Researcher: A glutamate on a loop of the target, a Streptococcus YhcH/YjgK/YiaL family protein, pairs with both lysine and arginine from our starting minibinder.

Target sequence: MIYDHLLNLTHYKDINPNLDLAIDYLLSHDLRNLDIGTYHISPEVILMVQSNQLSESFDHIFEYHKKYLDIHYVIEGHEVIKLGKGDKVEVEEYLGDIGFIKCSEETSFDLRDNYIAFFFPEEAHQPNGMGSLGNYVKKGVLKVLMA

Starting binder: DKLKELMKKFLKKYLKKKFRRLKKYYKRLNDDDPDDDPDDDPDDDPDGDPEARKEFRSLMRRTYRYMQYVFNQELGVNFSNELFFSFMRQLFRQ

Modelled complex:
């Protein structure tokens, strides 16, 4: 898991070439003017621009992926995204590169002001938490194939 | 339209158990006719339990995320939770 400012992302290069491509894209493009949709940066790197309704957390159930790294970047608004930790119990079968797991502990991160969160494969996270700037967020989610 | 047909096929083919549970909870929560669902699962929780309502909301949220994630990744289709909830209300009334 990485949580850092957009301008510090060069510190995380040379880990994976698909991640390098995603970082380079984020540093060279302004996402504010992108329409809601799906953008194929490469066959291994996909950007999803979304408008999501935020909510308060209520169930302590987190999602995870086995093949893809997630990069969460808030274009407009304020989202609270959570990392799931502690004792972990699977709550249903893994399907379509997404699974769900109940976690006994959590850490919250503020996504705003060009702060970005990276979740590596197997890292439990819960997006779309209510922040301080209303019930909606415009965000970019990059899916980066790690293998 | 075409997206709703794809969502219906995906839900029935890959998430059939979840759909059956969702439909059962939905009918109980909306106080509709008692449902003689032939696929009743003996592991289902009792009616009116606050924990059962929490489980319904949780299952709805996870079902949305499954569909949004898979459809976005595999088909390049992006949809909101508003569209998902509208679709589910339509399905449950059938």
């Amino acid at each position: 898991m990485i949580y850092d400012h957009l301008l510090n992302l060069t510190h995380y290069k040379d880990i994976n070439p698909n991640l390098d491509l995603a970082i380079d894209y984020l540093l060279s493009h302004d996402l504010r003017n992108l329409d809601i949709g799906t953008y194929h940066i490469s066959p291994e790197v996909i950007l999803m621009v979304q408008s999501n309704q935020l909510s308060e957390s209520f169930d302590h159930i987190f999602e995870y992926h086995k093949k893809y790294l997630d990069i969460h970047y808030v274009i407009e608004g304020h989202e609270v995204i959570k990392l799931g930790k502690g004792d972990k119990v699977e709550v249903e079968e893994y399907l379509g590169d997404i699974g769900f797991i109940k976690c006994s502990e959590e850490t919250s991160f503020d996504l705003r002001d060009n702060y970005i969160a990276f979740f590596f494969p197997e890292e439990a996270h819960q997006p779309n938490g209510m922040g301080s700037l209303g019930n909606y967020v415009k965000k970019g989610v990059l899916k980066v194939l790690m293998a | 339209d075409k997206l709703k047909e794809l969502m219906k096929k995906f839900l029935k083919k890959y998430l059939k158990k979840k759909f059956r549970r969702l439909k059962k909870y939905y009918k109980r929560l909306n106080d509709d006719d008692p449902d003689d669902d032939p696929d009743d699962d003996p592991d289902d929780d009792p009616d009116g339990d606050p924990e059962a309502r929490k489980e319904f909301r949780s299952l709805m949220r996870r079902t949305y995320r499954y569909m949004q994630y898979v459809f976005n990744q595999e088909l390049g289709v992006n949809f909101s939770n508003e569209l998902f909830f509208s679709f589910m209300r339509q399905l449950f009334r059938q």

What surrounds it?

Modeller: That is target E92, near a hydrophobic patch of L95, I98 and F100. The binder covers this area mainly with its second helix. All structures and binding effects here are computed predictions, not experimental findings.

Researcher: What about L15Y with R57F? Binder L15 grazes target L95, and R57 rests against target F58.

Modeller: The variant ranks worse. Y15 hydrogen-bonds to target E92, but F57 finds no lasting partner. Losing the F58 contact may outweigh the new bond.

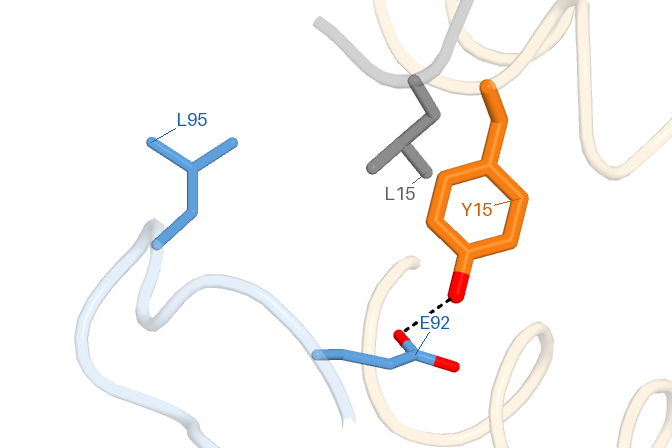
L15Y near target E92 and L95, with the old side chain gray, the new one orange and target residues blue. Only one of the repeated predictions is pictured each time, with dashes for its possible hydrogen bonds; the text goes by what most predictions agree on, which may be fewer bonds.

Researcher: And R65P with Y66F? Binder R65 pairs with target E63 and touches F100. Y66 covers the hydrophobic patch and hydrogen-bonds to the E93 backbone.

Modeller: Predicted affinity decreases sharply, and no reliable pose emerges. Proline probably disrupts the helix and cannot pair with E63, while phenylalanine lacks tyrosine's hydroxyl. Their effects cannot be separated.

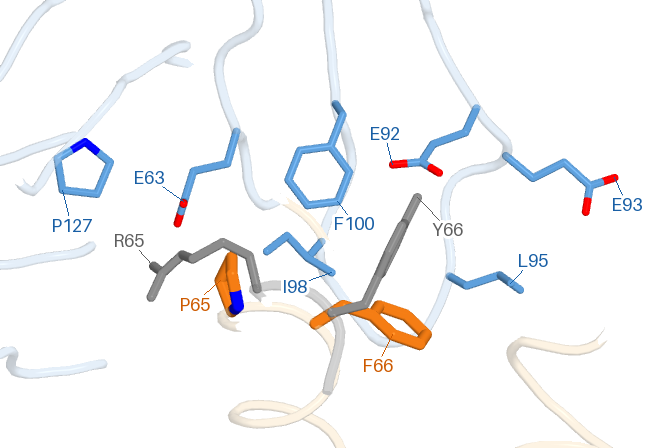
R65P and Y66F with target E63, E93 and F100.

Researcher: Suppose that tyrosine changes instead through Y66R, alongside G76D in a binder loop that brushes target T38?

Modeller: That is predicted to be neutral. R66 keeps the patch covered, pairs with target E92 and hydrogen-bonds to the backbone of E93, L95 and I98. D76 bonds to target H40. Binder K18 loses E92 as Y14 gains it, so contacts may simply be traded.

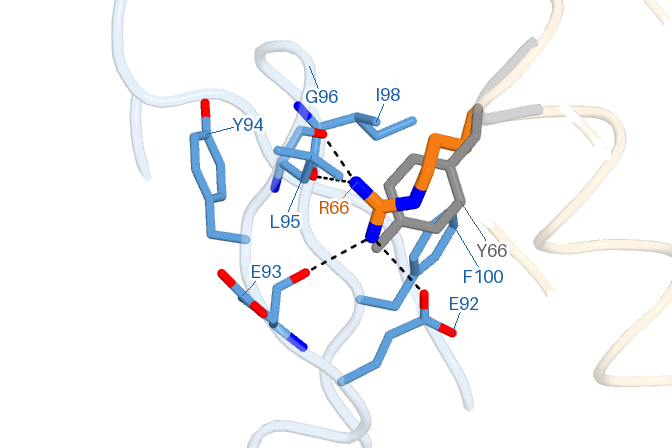
Y66R with target E92, L95, I98 and F100.

Researcher: How about Y69Q and N81Q? Binder Y69 hydrogen-bonds to target H65 and K143 and touches I98. N81, in the third helix, skims target Q53.

Modeller: The modelled interaction gets stronger, making this the best design so far. Q69 keeps I98 and bonds to the target's D97 backbone, while Q81 has no stable contact. A flexible amide may suit this loop better than a bulky ring, though neither edit is isolated.

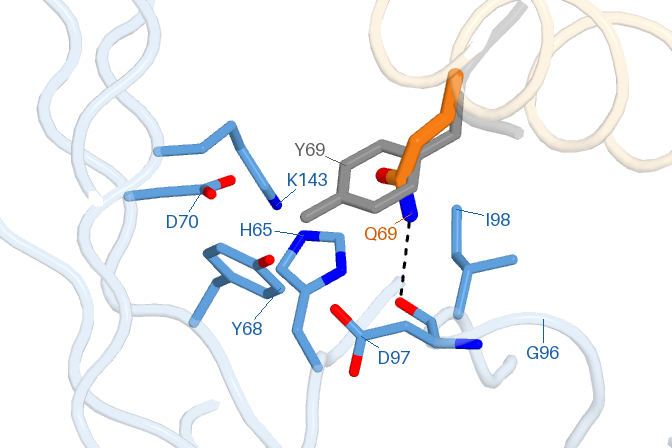
Y69Q among target H65, D97, I98 and K143.

Researcher: On that design, what do Y66R and Q90N do? Binder Y66 now touches target L95 and I98, and Q90 has no partner.

Modeller: The ranking holds level. R66 again pairs with target E92 and bonds to the loop backbone, and N90 stays unengaged. Arginine's polar contacts seem to compensate for the ring without surpassing it.

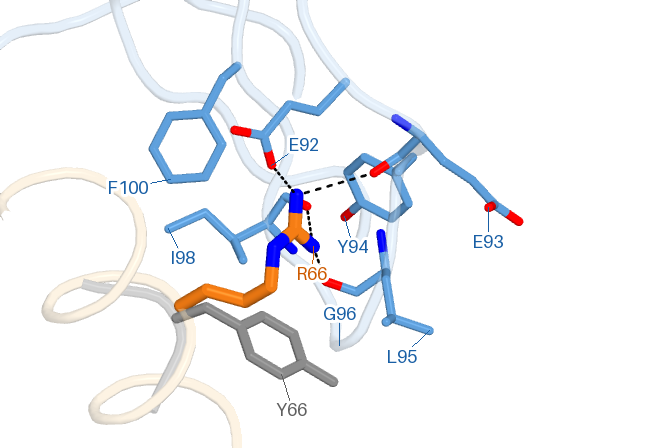
Y66R beside target E92, E93 and I98.

Researcher: Take N72W with Q73E. Binder N72 touches target M48 and bonds through its backbone to T38, while Q73 only grazes the target around Y68.

Modeller: Predicted affinity is essentially unchanged. W72 lies against target I46, M48, Y68 and K143, and E73 bonds to the D97 backbone. Binder R65 leaves target F100, which may offset those gains.

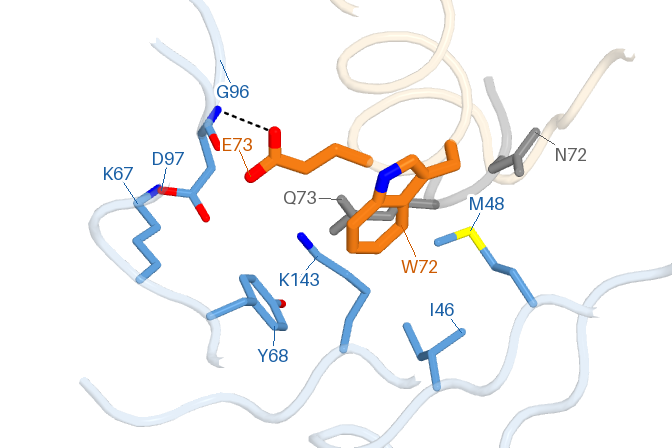
N72W and Q73E near target M48, Y68, D97 and K143.

Researcher: What of G76N and E82T? Binder G76 skims target T38, and E82 has no lasting contact.

Modeller: Together they are predicted to be neutral. N76 bonds to the target's T38 backbone and T82 to Q53. Such peripheral hydrogen bonds may do little more than replace bonds to water.

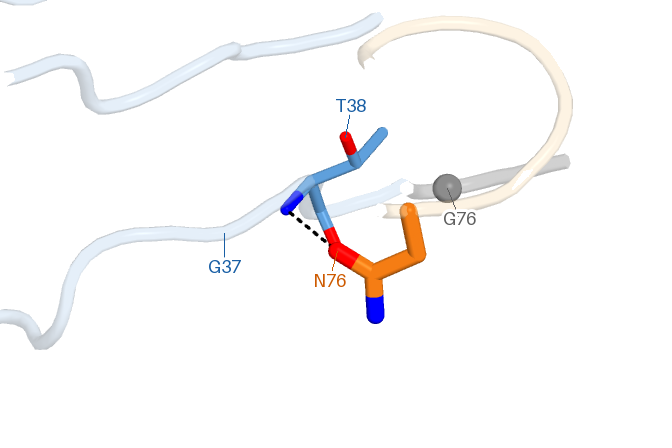
G76N beside target G37 and T38.

Researcher: And V70L with Q73E? Binder V70 currently lacks a steady partner, and Q73 has only its glancing contacts.

Modeller: This is predicted to strengthen binding and becomes the best design so far. L70 reaches target L95 and G96, E73 forms a salt bridge with K67, and binder Y14 joins in against L95. Leucine's extra length plausibly closes a gap, although the charge pair may contribute too.

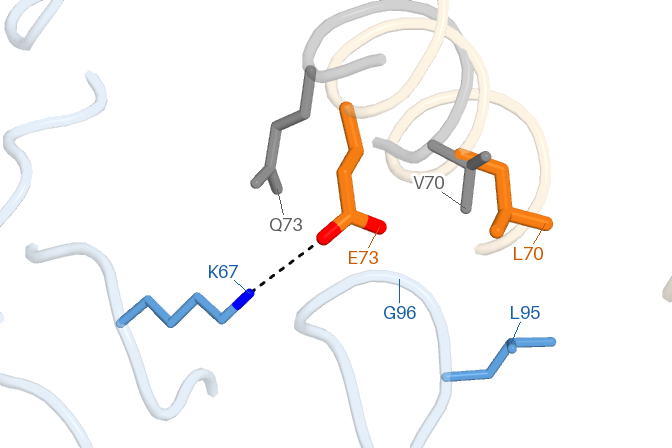
V70L and Q73E with target K67, L95 and G96, the old binder overlaid on the new pose.

Researcher: What happens now with D45V and Y66R? Binder D45 is an unengaged loop residue. Y66 touches target E92 and the patch, and bonds to the E93 backbone.

Modeller: It ranks worse. R66 makes its familiar bonds and V45 stays unengaged, but binder L70 loses target L95 and G96, and E73 loses K67. Arginine may unsettle those neighbours here, though D45V could matter indirectly.

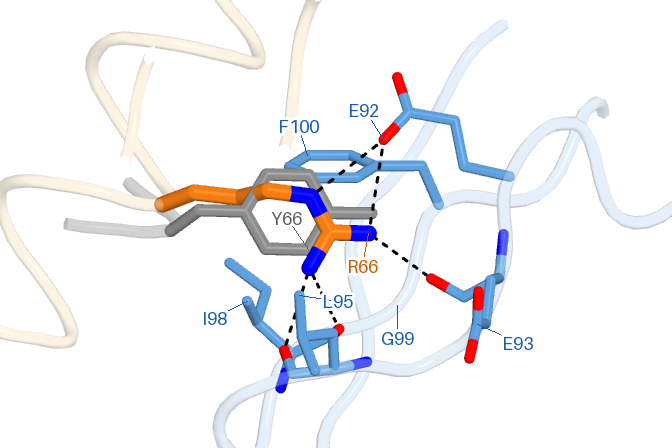
Y66R against target E92, I98 and F100.

Researcher: Consider E73D with G76A. Binder E73 pairs with target K67, and the G76 backbone now bonds to H40.

Modeller: The modelled interaction gets weaker. D73 has no stable partner, and A76 merely brushes target T38 and H40. Aspartate is probably too short to reach K67, and alanine may alter the loop's turn.

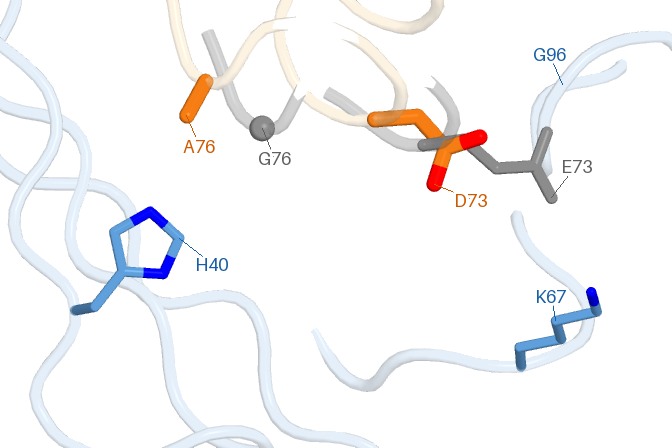
E73D and G76A with target H40, K67 and G96.

Researcher: How do R61F and N72K fare? Binder R61 leans on target F58, and N72 now just grazes I46.

Modeller: Predicted affinity increases, and this is now the best design so far. F61 rests against target N128, K72 lies along K143, and binder Q68 gains a hydrogen bond to target Q50. Since lysines repel, any benefit from that pairing presumably comes from their hydrocarbon stems.

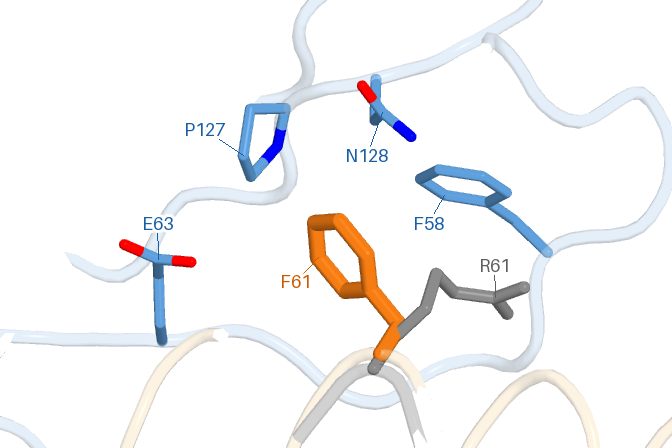
R61F near target F58 and N128.

Researcher: What if K72W replaces that lysine beside target K143, together with R28K, which has no target partner?

Modeller: That is predicted to be deleterious. K28 remains unengaged, and W72 contacts target I46, Y68 and K143. However, binder Q69 loses its bond to target D97, and G76 its bond to H40. The ring may displace its neighbours.

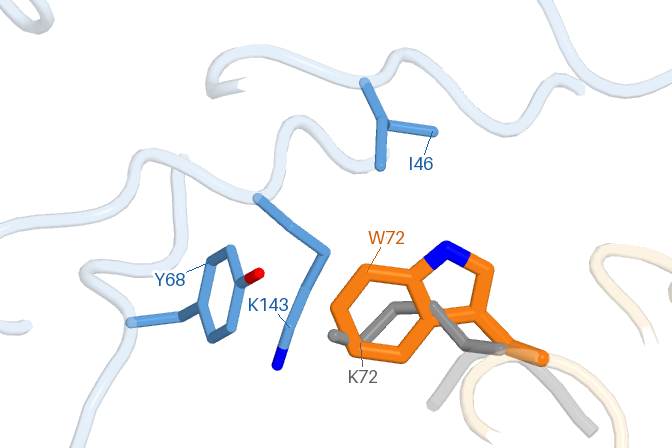
K72W among target I46, Y68 and K143.

Researcher: And K72W paired with N30K, another position without a target contact?

Modeller: Again it ranks worse. K30 is unengaged and W72 sits as before, while binder Q69 loses target G96 and N78 loses M48. The repeat points to K72W. Since tryptophan was level with asparagine, in a variant that also carried Q73E, lysine may be the better of the three.

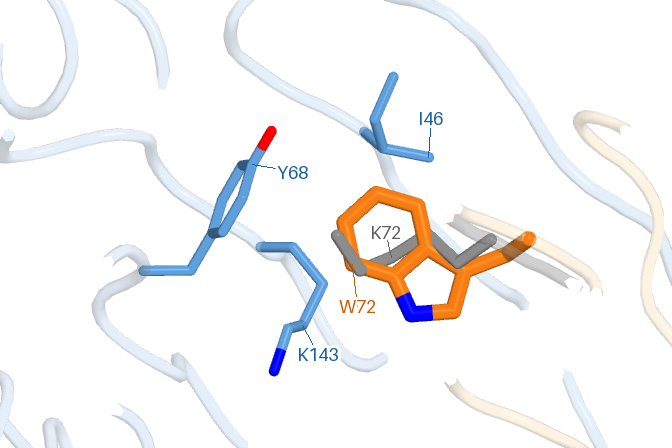
K72W beside target I46, Y68 and K143.

Researcher: What about Q81H with F85I? Binder Q81 now touches target Q53 and bonds to its backbone. F85 has no steady target contact.

Modeller: The modelled interaction gets much weaker. Neither new residue engages the target. Losing Q53 probably hurts, and F85 might support the binder's fold, but the contacts do not explain so large a drop.

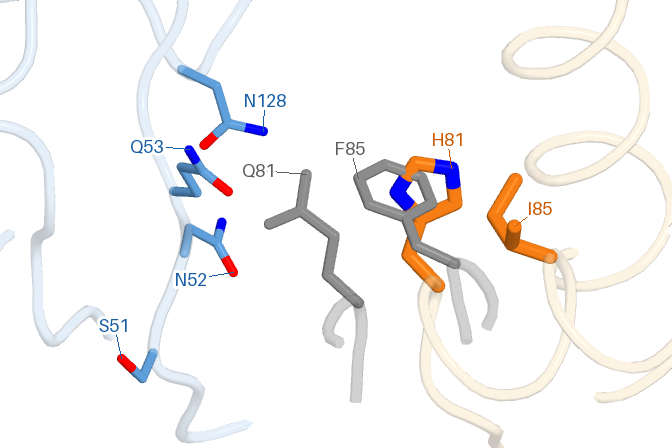
Q81H and F85I near target N52 and Q53.

Researcher: Suppose F61R and Y66R come together? Binder F61 touches target N128, and Y66 still covers the patch.

Modeller: The variant ranks about the same. R61 returns to target F58, pairs with D59 and bonds to the I61 backbone. R66 pairs with E92 and keeps the patch covered. Salt bridges apparently can stand in for the ring contacts.

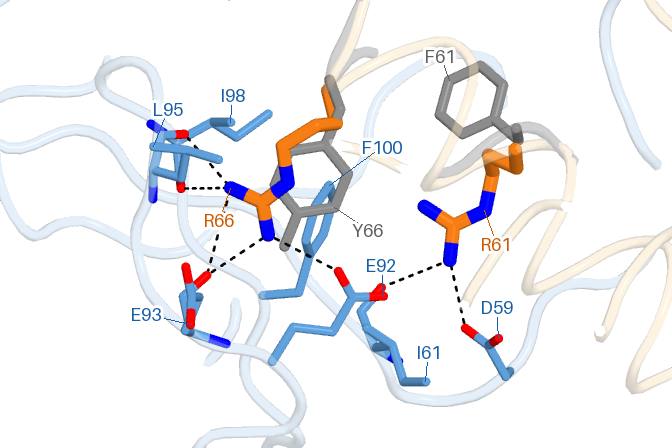
F61R and Y66R with target D59, I61, E92 and F100.

Researcher: And Y66H with G76I, changing that tyrosine and the glycine bonded to target H40?

Modeller: Predicted affinity decreases steeply, and the pose shifts. H66 keeps target I98 and F100 but loses E92, E93 and L95. I76 only skims G37 and T38. Histidine may be too short to span the patch, and branched isoleucine may strain the binder loop.

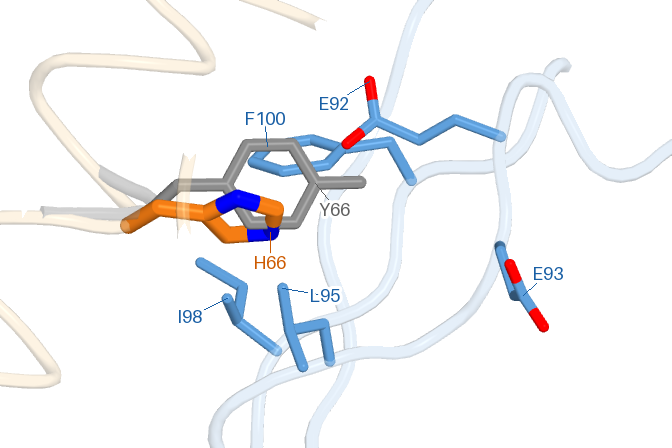
Y66H with target E92, L95, I98 and F100.

Researcher: What does F61R, at the contact with target N128, do alongside D35I in an unengaged binder loop?

Modeller: They are predicted to be neutral. R61 pairs with target D59, and I35 finds no partner. Position 61 seems to accept either residue, suggesting that the earlier gain owed more to N72K.

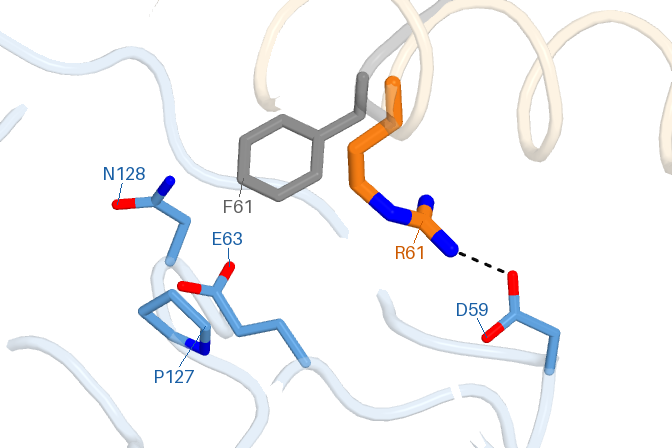
F61R between target D59 and N128.

Researcher: How about S58K and L70E? Binder S58 hydrogen-bonds to target D59, and L70 touches L95.

Modeller: They are predicted to weaken binding greatly, leaving no dependable pose. Glutamate probably suits the hydrophobic L95 poorly, and lysine may crowd the serine's space. Either could be responsible.

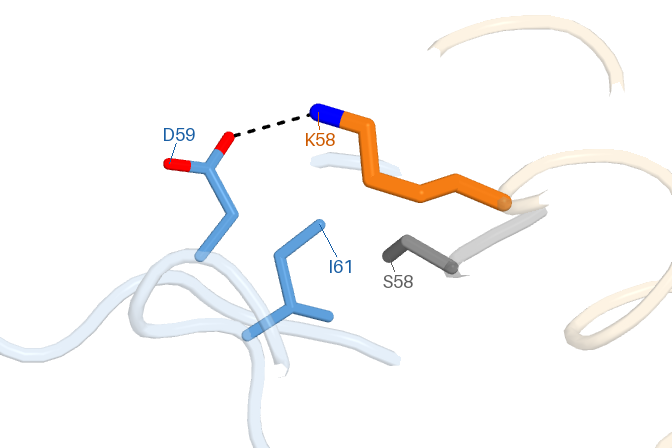
S58K near target D59 and I61.

Researcher: Which design is best overall?

Modeller: The one carrying R61F, Y69Q, V70L, N72K, Q73E and N81Q. It ranks far better than the start, with a confidently predicted interface.

Final binder: DKLKELMKKFLKKYLKKKFRRLKKYYKRLNDDDPDDDPDDDPDDDPDGDPEARKEFRSLMFRTYRYMQQLFKEELGVNFSQELFFSFMRQLFRQ

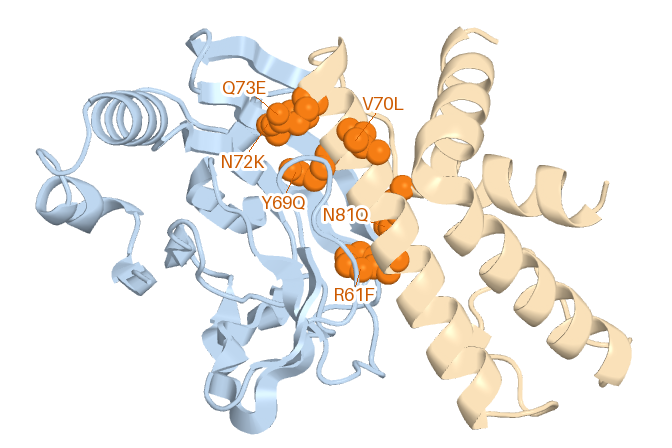
The final complex, with the target pale blue, the binder pale orange and side chains that differ from the start as orange spheres.

Researcher: So what does this target want from a binder?

Modeller: The predictions favor a helix that covers target L95, I98 and F100 while meeting the acids around them. Binder K18 and R62 pair with target E92, and R65 with E63. Binder position 66 suits a long side chain offering both nonpolar surface and hydrogen bonds: tyrosine, with arginine usually equal but never better. Position 61 takes phenylalanine or arginine.

They also favor binder Q69 against the target loop backbone, L70 against L95, a slender K72 along K143, and E73 long enough to reach K67. At the edges, keep binder S58 by target D59 and Q81 by Q53, and retain F85. Glycine suffices at 76, where aspartate and asparagine appear tolerated.

Avoid proline in the contact helix and tryptophan in place of K72. Be wary of shortening 66 or 73, putting charge at 70, enlarging 58, or placing nonpolar side chains at 76, though each of those comes paired with another edit.